# Side-chain swaps in a minibinder against a NadR/Ttd14 AAA domain

The binder covers a surface of short helices and loops, where histidines, tyrosines and a few greasy side chains lie among several arginines. This surface belongs to a NadR/Ttd14 AAA domain-containing protein from Chloroflexota, and the sequence shown may be just one domain of it.

Target: MTSSDTRYEIRDTSGEGRQPRMVDRPLITDHRPPATVLPLRIAVVGPCASGKSTLVAALRAAGYEARHPAQEHSYVPDMWRRLVDPDVLIYLDLSHEAYQQRRPKDDAGPDYLAMQRERLAHARAHADLVVDTSGMTAEAVRAYVLAALA

Starting design, a helical minibinder of 94 residues: SNKKKIKAFKKATKKLLKKMLKAGGDKKKKKKLKDKAMKLLNKIKKEIDFEDLTIEELEIVNIAAMILESMPNGLIEEFLEDPEFEEYMEVLNQ

Modelled complex:
Amino acid sequence: MTSSDTRYEIRDTSGEGRQPRMVDRPLITDHRPPATVLPLRIAVVGPCASGKSTLVAALRAAGYEARHPAQEHSYVPDMWRRLVDPDVLIYLDLSHEAYQQRRPKDDAGPDYLAMQRERLAHARAHADLVVDTSGMTAEAVRAYVLAALA
Amino acid sequence: SNKKKIKAFKKATKKLLKKMLKAGGDKKKKKKLKDKAMKLLNKIKKEIDFEDLTIEELEIVNIAAMILESMPNGLIEEFLEDPEFEEYMEVLNQ
Repeated sequence: MTSSDTRYEIRDTSGEGRQPRMVDRPLITDHRPPATVLPLRIAVVGPCASGKSTLVAALRAAGYEARHPAQEHSYVPDMWRRLVDPDVLIYLDLSHEAYQQRRPKDDAGPDYLAMQRERLAHARAHADLVVDTSGMTAEAVRAYVLAALA
Repeated sequence: SNKKKIKAFKKATKKLLKKMLKAGGDKKKKKKLKDKAMKLLNKIKKEIDFEDLTIEELEIVNIAAMILESMPNGLIEEFLEDPEFEEYMEVLNQ
């Protein structure tokens, strides 16, 4: 899939007046981290097709300990916290229209996306960073998130 | 106990996934598998005490739910193409 360079205003409702507490990762000298420096733990949540897996791969390549716990499929409202216990919670949002554009053959209707959002409500309320990925390329999301974490 | 139930749900989920992948273009077989996935998902909802799960059990149950929901919602290809697919299957194969 060819990415496009589009300029969108990214809504950041959870991060206003609050910055992620990020530190540069020191290089380890003996293939293990120093006892006083721990890897930054990141959880990425959001509806299906929001780009969670792509962002996690990018964050791991940048040296973060990142996961997407698939909260959108969970019957436990705070599973993301129990499973990951992250230092930073990133919520990737997606409009139904953008979902249809990314998955045009998907039989799931707007009710399924709404159900996923209900399962994500606890995570949304606790997110350190919220990114509306509608109309954004994966590369734009990556660049934005990495800049916010620095 | 949740432990025995989760092992049974894990095994049943893997069997359904394998059958779905082998169904090819057989629409009648796929419909039956989607119905079975929904029944298993509902059984998980009813039988698992989610407040009493270990972290490992929570992860297993969540991956199973993701697979089982993907079948009737037409999202199984998204699951298969997930860059973390091998990690999910590693958890289920434990």

Nothing here is measured: the structures are predicted, and each outcome comes from comparing how the modelled interfaces score. Every trial makes one or more swaps in the binder and is judged against the baseline, the best design up to that point.

## Trial 1: E84Q

Binder E84, in a loop, forms a salt bridge with target R60 and rests against target H68. Swapping it for glutamine is predicted to improve binding, and Q84 joins the baseline.

The salt bridge is gone, but Q84 lies against target R67 and H68 and hydrogen-bonds to the H68 backbone. An amide can donate hydrogen bonds as well as accept them, which may suit this spot better than a charge.

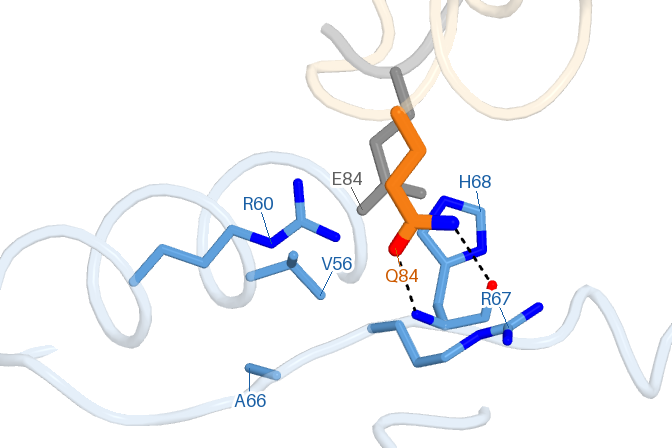
E84Q near target R60, R67 and H68, with the old side chain in gray, the new one in orange and target residues in blue. Each close-up shows one of several predicted models, with close polar atoms joined by dashes; the text follows the consensus of the predictions, so the two can differ.

## Trial 2: K45M and L58F

Binder K45, in helix 2, touches target Y75 and sits near the like-charged R119. Binder L58, in helix 3, nestles against target V76, M79 and R82. With both swapped, computed binding goes down, so the baseline stays.

M45 still touches Y75, while F58 keeps V76 and R82 but loses M79. The rigid ring may fit less well than leucine, although the two swaps cannot be judged separately.

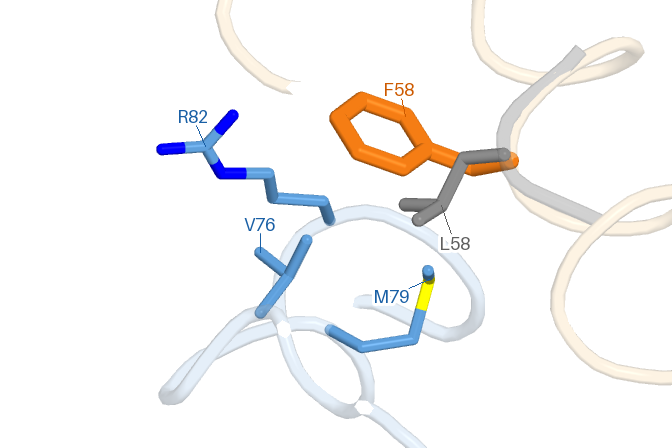
L58F beside target V76, M79 and R82.

## Trial 3: E69K

Binder E69, in helix 3, hydrogen-bonds to target H73, Y75 and Y112 and forms a salt bridge with R119. The lysine variant scores below the baseline and is dropped.

K69 reaches the backbone of target H73 and leans on H73 and Y75, but it puts a positive charge beside R119. Turning attraction into repulsion is the likely cost.

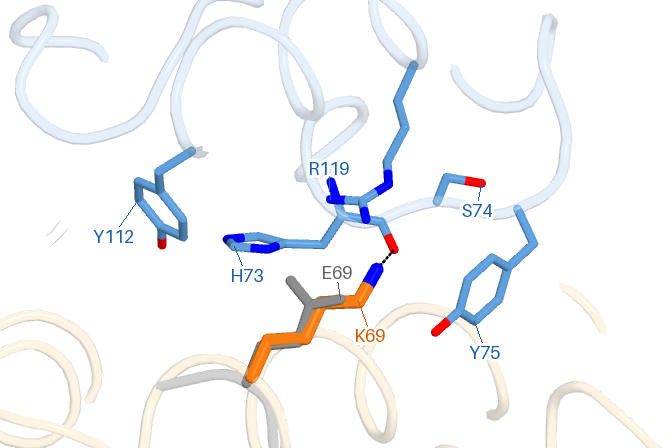
E69K among target H73, Y75, Y112 and R119.

## Trial 4: E69W and Y88D

Tryptophan replaces the same glutamate, while aspartate replaces binder Y88, a helix 5 residue that hydrogen-bonds to target H68. The pair scores about level with the baseline, and neither swap is kept.

W69 lies against target H73, M115 and R119, and D88 has no lasting contact. The broad ring may make up for the lost polar bonds, but one swap could also be masking the other.

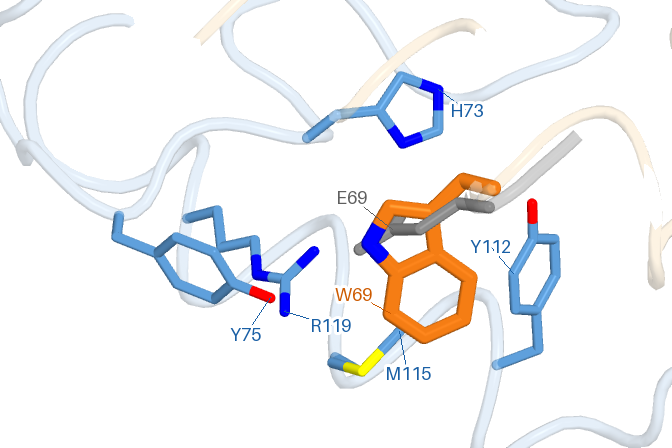
E69W with target H73, Y75, Y112, M115 and R119.

## Trial 5: K45I and E69Y

This trial changes binder K45, which touches target Y75, and binder E69, the partner of target H73, Y75, Y112 and R119. Computed binding falls sharply, and both swaps are discarded.

The prediction cannot place the binder reliably, so there are no contacts to explain the drop or to divide it between the swaps.

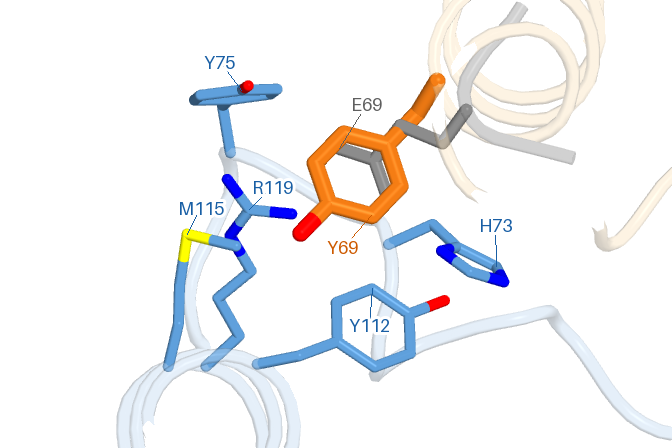
E69Y in the region of target H73, Y75, Y112, M115 and R119.

## Trial 6: N62L

Binder N62, in helix 3, hydrogen-bonds to target S74 and the backbone of P69 and A70, and also touches M79. Leucine leaves computed binding essentially unchanged and is not adopted.

L62 settles against target A70, H73 and S74. Nonpolar contact from a side chain of similar size apparently substitutes for the hydrogen bonds.

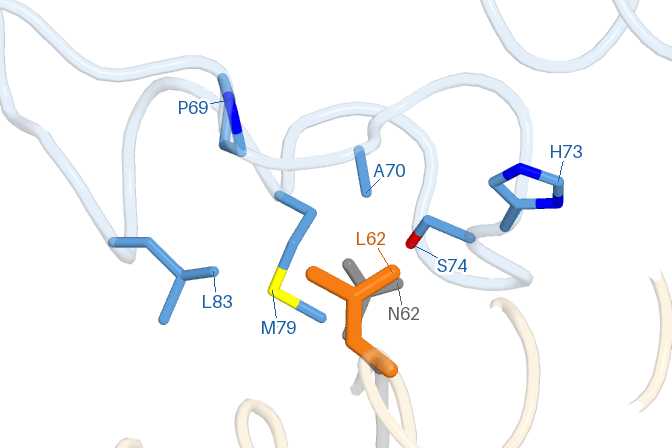
N62L near target P69, A70, H73, S74 and M79.

## Trial 7: E69Y

Tyrosine now replaces binder E69 on its own, removing the carboxylate that bonds to target H73, Y75, Y112 and R119. The swap is predicted to impair binding and is set aside.

Y69 contacts target H73, M115 and R119 and hydrogen-bonds to Y75 and R119. These contacts may not repay the lost salt bridge, though they do not explain why the design with tryptophan held level. The drop is milder than in trial 5, suggesting that K45I added to the damage there.

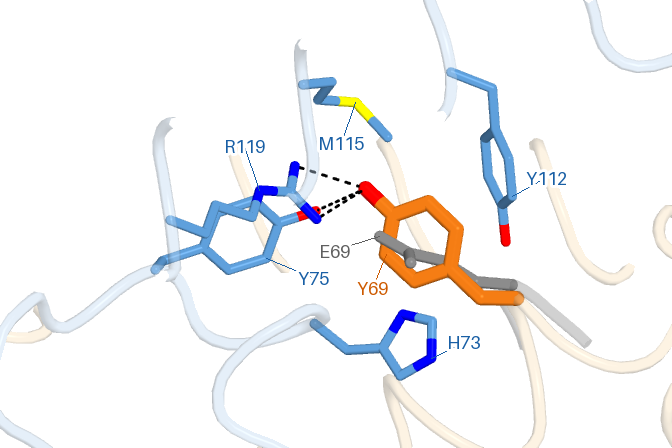
E69Y alongside target H73, Y75, Y112, M115 and R119.

## Trial 8: N73H

Binder N73, in helix 3, touches target A108 and Y112. With histidine there, computed binding goes up, and this design becomes the baseline.

Binder H73, not to be confused with the target's own H73, hydrogen-bonds to target D106 and rests against D106 and Y112. Its ring probably helps by offering a hydrogen-bond donor to the acid and a flat surface to the tyrosine.

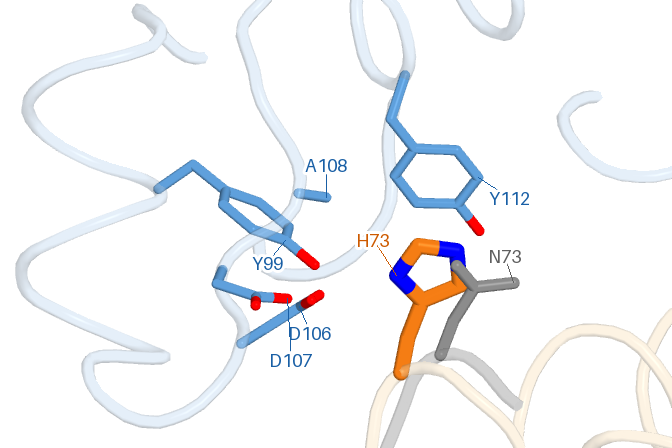
N73H near target D106, A108 and Y112.

## Trial 9: I55L

Binder I55, in helix 3, only grazes target R82 and L83. The leucine variant scores much the same as the baseline, so isoleucine stays.

L55 makes fuller contact with both residues. Extra packing at this spot seems to count for little.

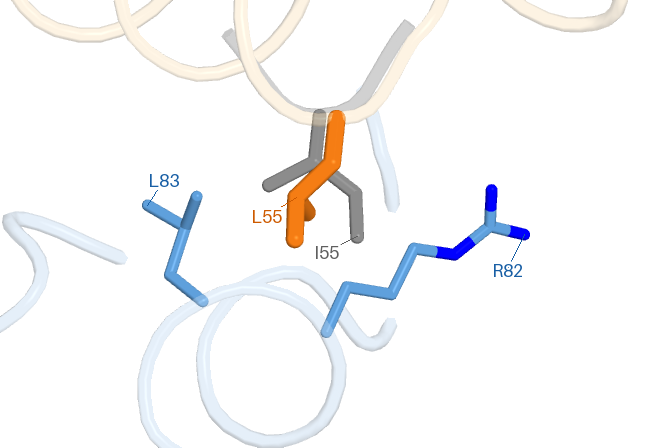
I55L next to target R82 and L83.

## Trial 10: Y88F

Binder Y88 hydrogen-bonds to target H68, and phenylalanine lacks its hydroxyl. The swap has no clear effect on predicted binding and is not carried forward.

F88 simply rests against H68. Together with trial 4, this suggests that the hydrogen bond is dispensable.

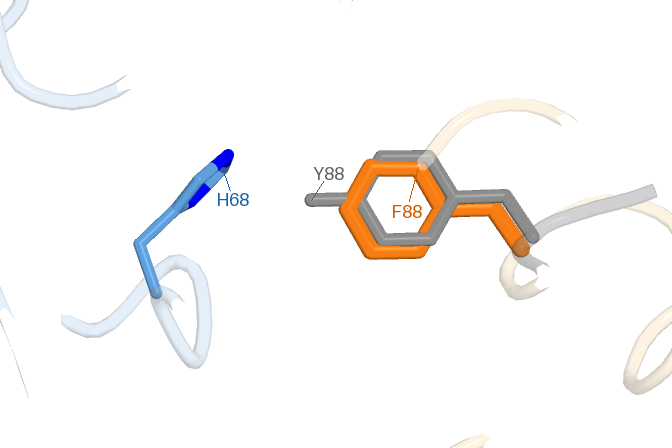
Y88F beside target H68.

## Trial 11: N62D

In the current baseline, binder N62 hydrogen-bonds to target S74 and the P69 backbone and touches M79. Computed binding holds steady with aspartate, and the baseline is unchanged.

D62 keeps the bond to S74 but loses P69 and M79. Since leucine also scores level, this position appears tolerant of quite different chemistry at about this size.

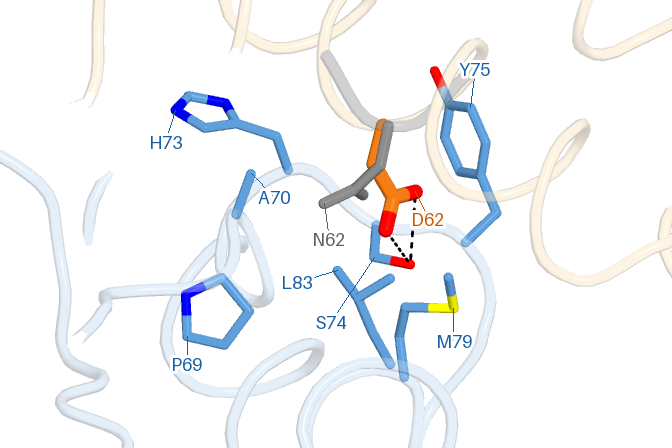
N62D among target P69, A70, S74 and M79.

## Trial 12: F50M

Binder F50, in a loop, lies against target Y75 and V76. Methionine scores on a par with it, and F50 is retained.

M50 touches the same residues. The patch probably needs hydrophobic cover more than it needs an aromatic ring.

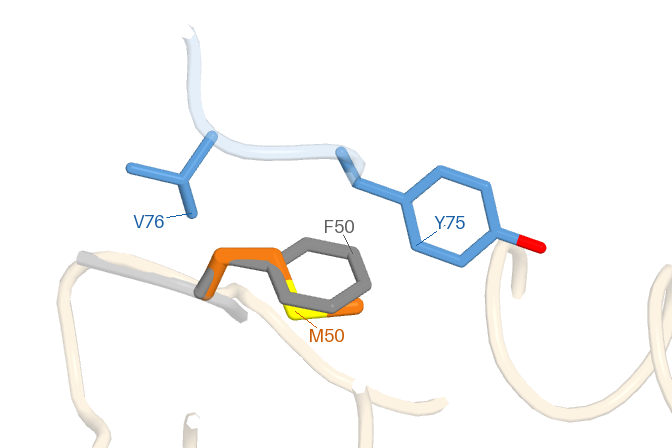
F50M against target Y75 and V76.

## Trial 13: A65E and S70R

Both positions are in binder helix 3, where A65 just brushes target H73 and S70 has no persistent contact. The double swap scores above the baseline, and both changes are carried forward.

E65 extends along target H73 and Y75, whereas R70 only skims H73. Nearby, binder N62 gains contact with target A70 and loses its bonds to P69 and S74. The longer reach of E65 is a plausible source of the gain, but neither swap is tested alone.

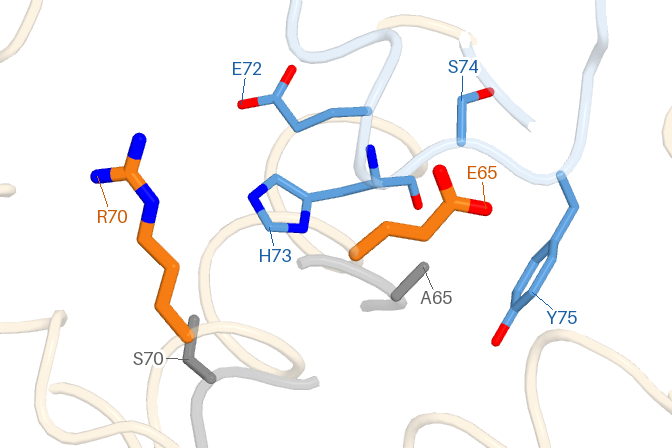
A65E and S70R near target E72, H73, S74 and Y75.

## Trial 14: N42K

Binder N42, in helix 2, makes no regular contact with the target. Lysine makes no appreciable difference to computed binding and is not kept.

K42 does not engage the target either, which likely explains why the added charge goes unnoticed.

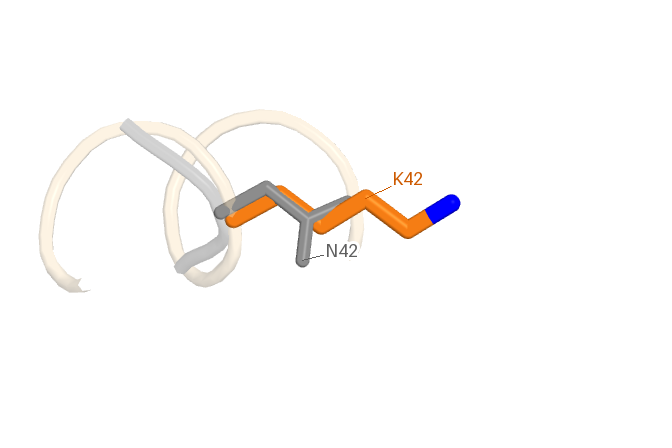
N42K, with no target residue close enough to be drawn.

## Trial 15: E51D

Binder E51, in a loop, pairs with target R82 in the starting design but has no stable contact in the current baseline. Shortening it to aspartate is predicted to impair binding, so E51 remains.

D51 does form a salt bridge with R82, but the binder shifts on the target. Binder E65 moves from target H73 toward S74, binder H73 loses its packing against target D106, and binder L75 leaves target R103. The rearrangement may cost more than the salt bridge returns.

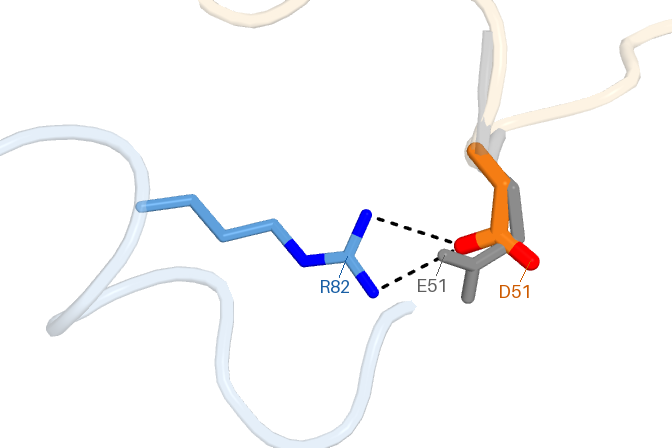
E51D near target R82, with the old binder laid onto the new pose.

## Trial 16: E69D

Binder E69 now hydrogen-bonds to target H73 and keeps its salt bridge with R119. The aspartate variant scores neither clearly above nor clearly below the baseline and is not adopted.

D69 preserves both interactions and adds a hydrogen bond to target Y112, while binder E65 loses its contact with target H73. Either acid seems able to serve R119.

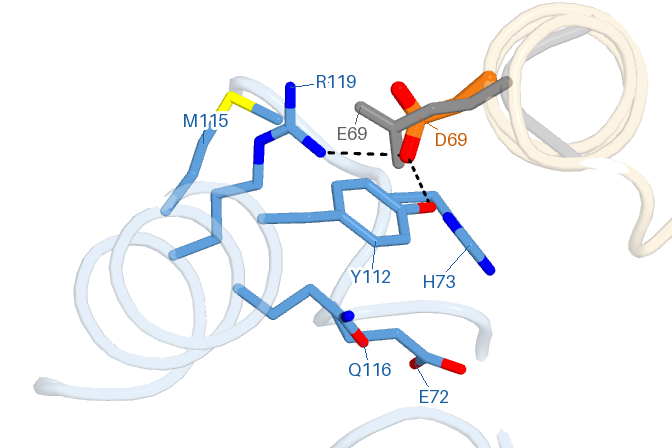
E69D among target H73, Y112, M115 and R119.

## The resulting design

The best design is the one from trial 13, carrying E84Q, N73H, A65E and S70R. It scores far above the starting design, and its interface is predicted with confidence.

Final sequence: SNKKKIKAFKKATKKLLKKMLKAGGDKKKKKKLKDKAMKLLNKIKKEIDFEDLTIEELEIVNIAEMILERMPHGLIEEFLEDPQFEEYMEVLNQ

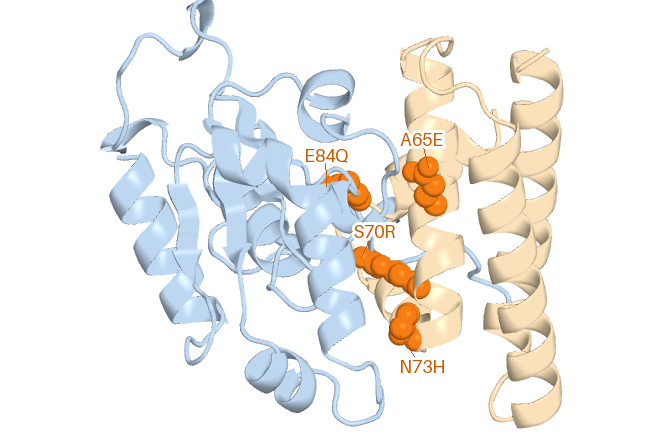
The whole final complex, with the target in pale blue, the binder in pale orange and the side chains that differ from the start as orange spheres.

## What this target wants from a binder

Binder helix 3 carries much of the modelled interface. The predictions favor an acid at position 69, facing target H73 and R119, and histidine at 73, facing target D106 and Y112. They also favor E65, lying along target H73 and Y75, together with R70. Position 62 accepts asparagine, aspartate or leucine.

Around target Y75, V76 and M79, the favored design supplies nonpolar contact from binder L41, the stem of K45, L58 and either phenylalanine or methionine at 50. At target R67 and H68, the predictions prefer glutamine to glutamate at binder position 84. Binder E59, E78 and E87 pair with target R67, R103 and R60 respectively, and binder D82 and P83 sit by target S53, though none of these is tested by a swap.

The predictions argue against lysine or tyrosine at binder position 69, aspartate at 51, and the pairs K45M with L58F and K45I with E69Y. The swaps tried at 42, 55 and 88 offer little. An added salt bridge is no guarantee of better predicted binding, so each new contact has to be weighed against what it displaces.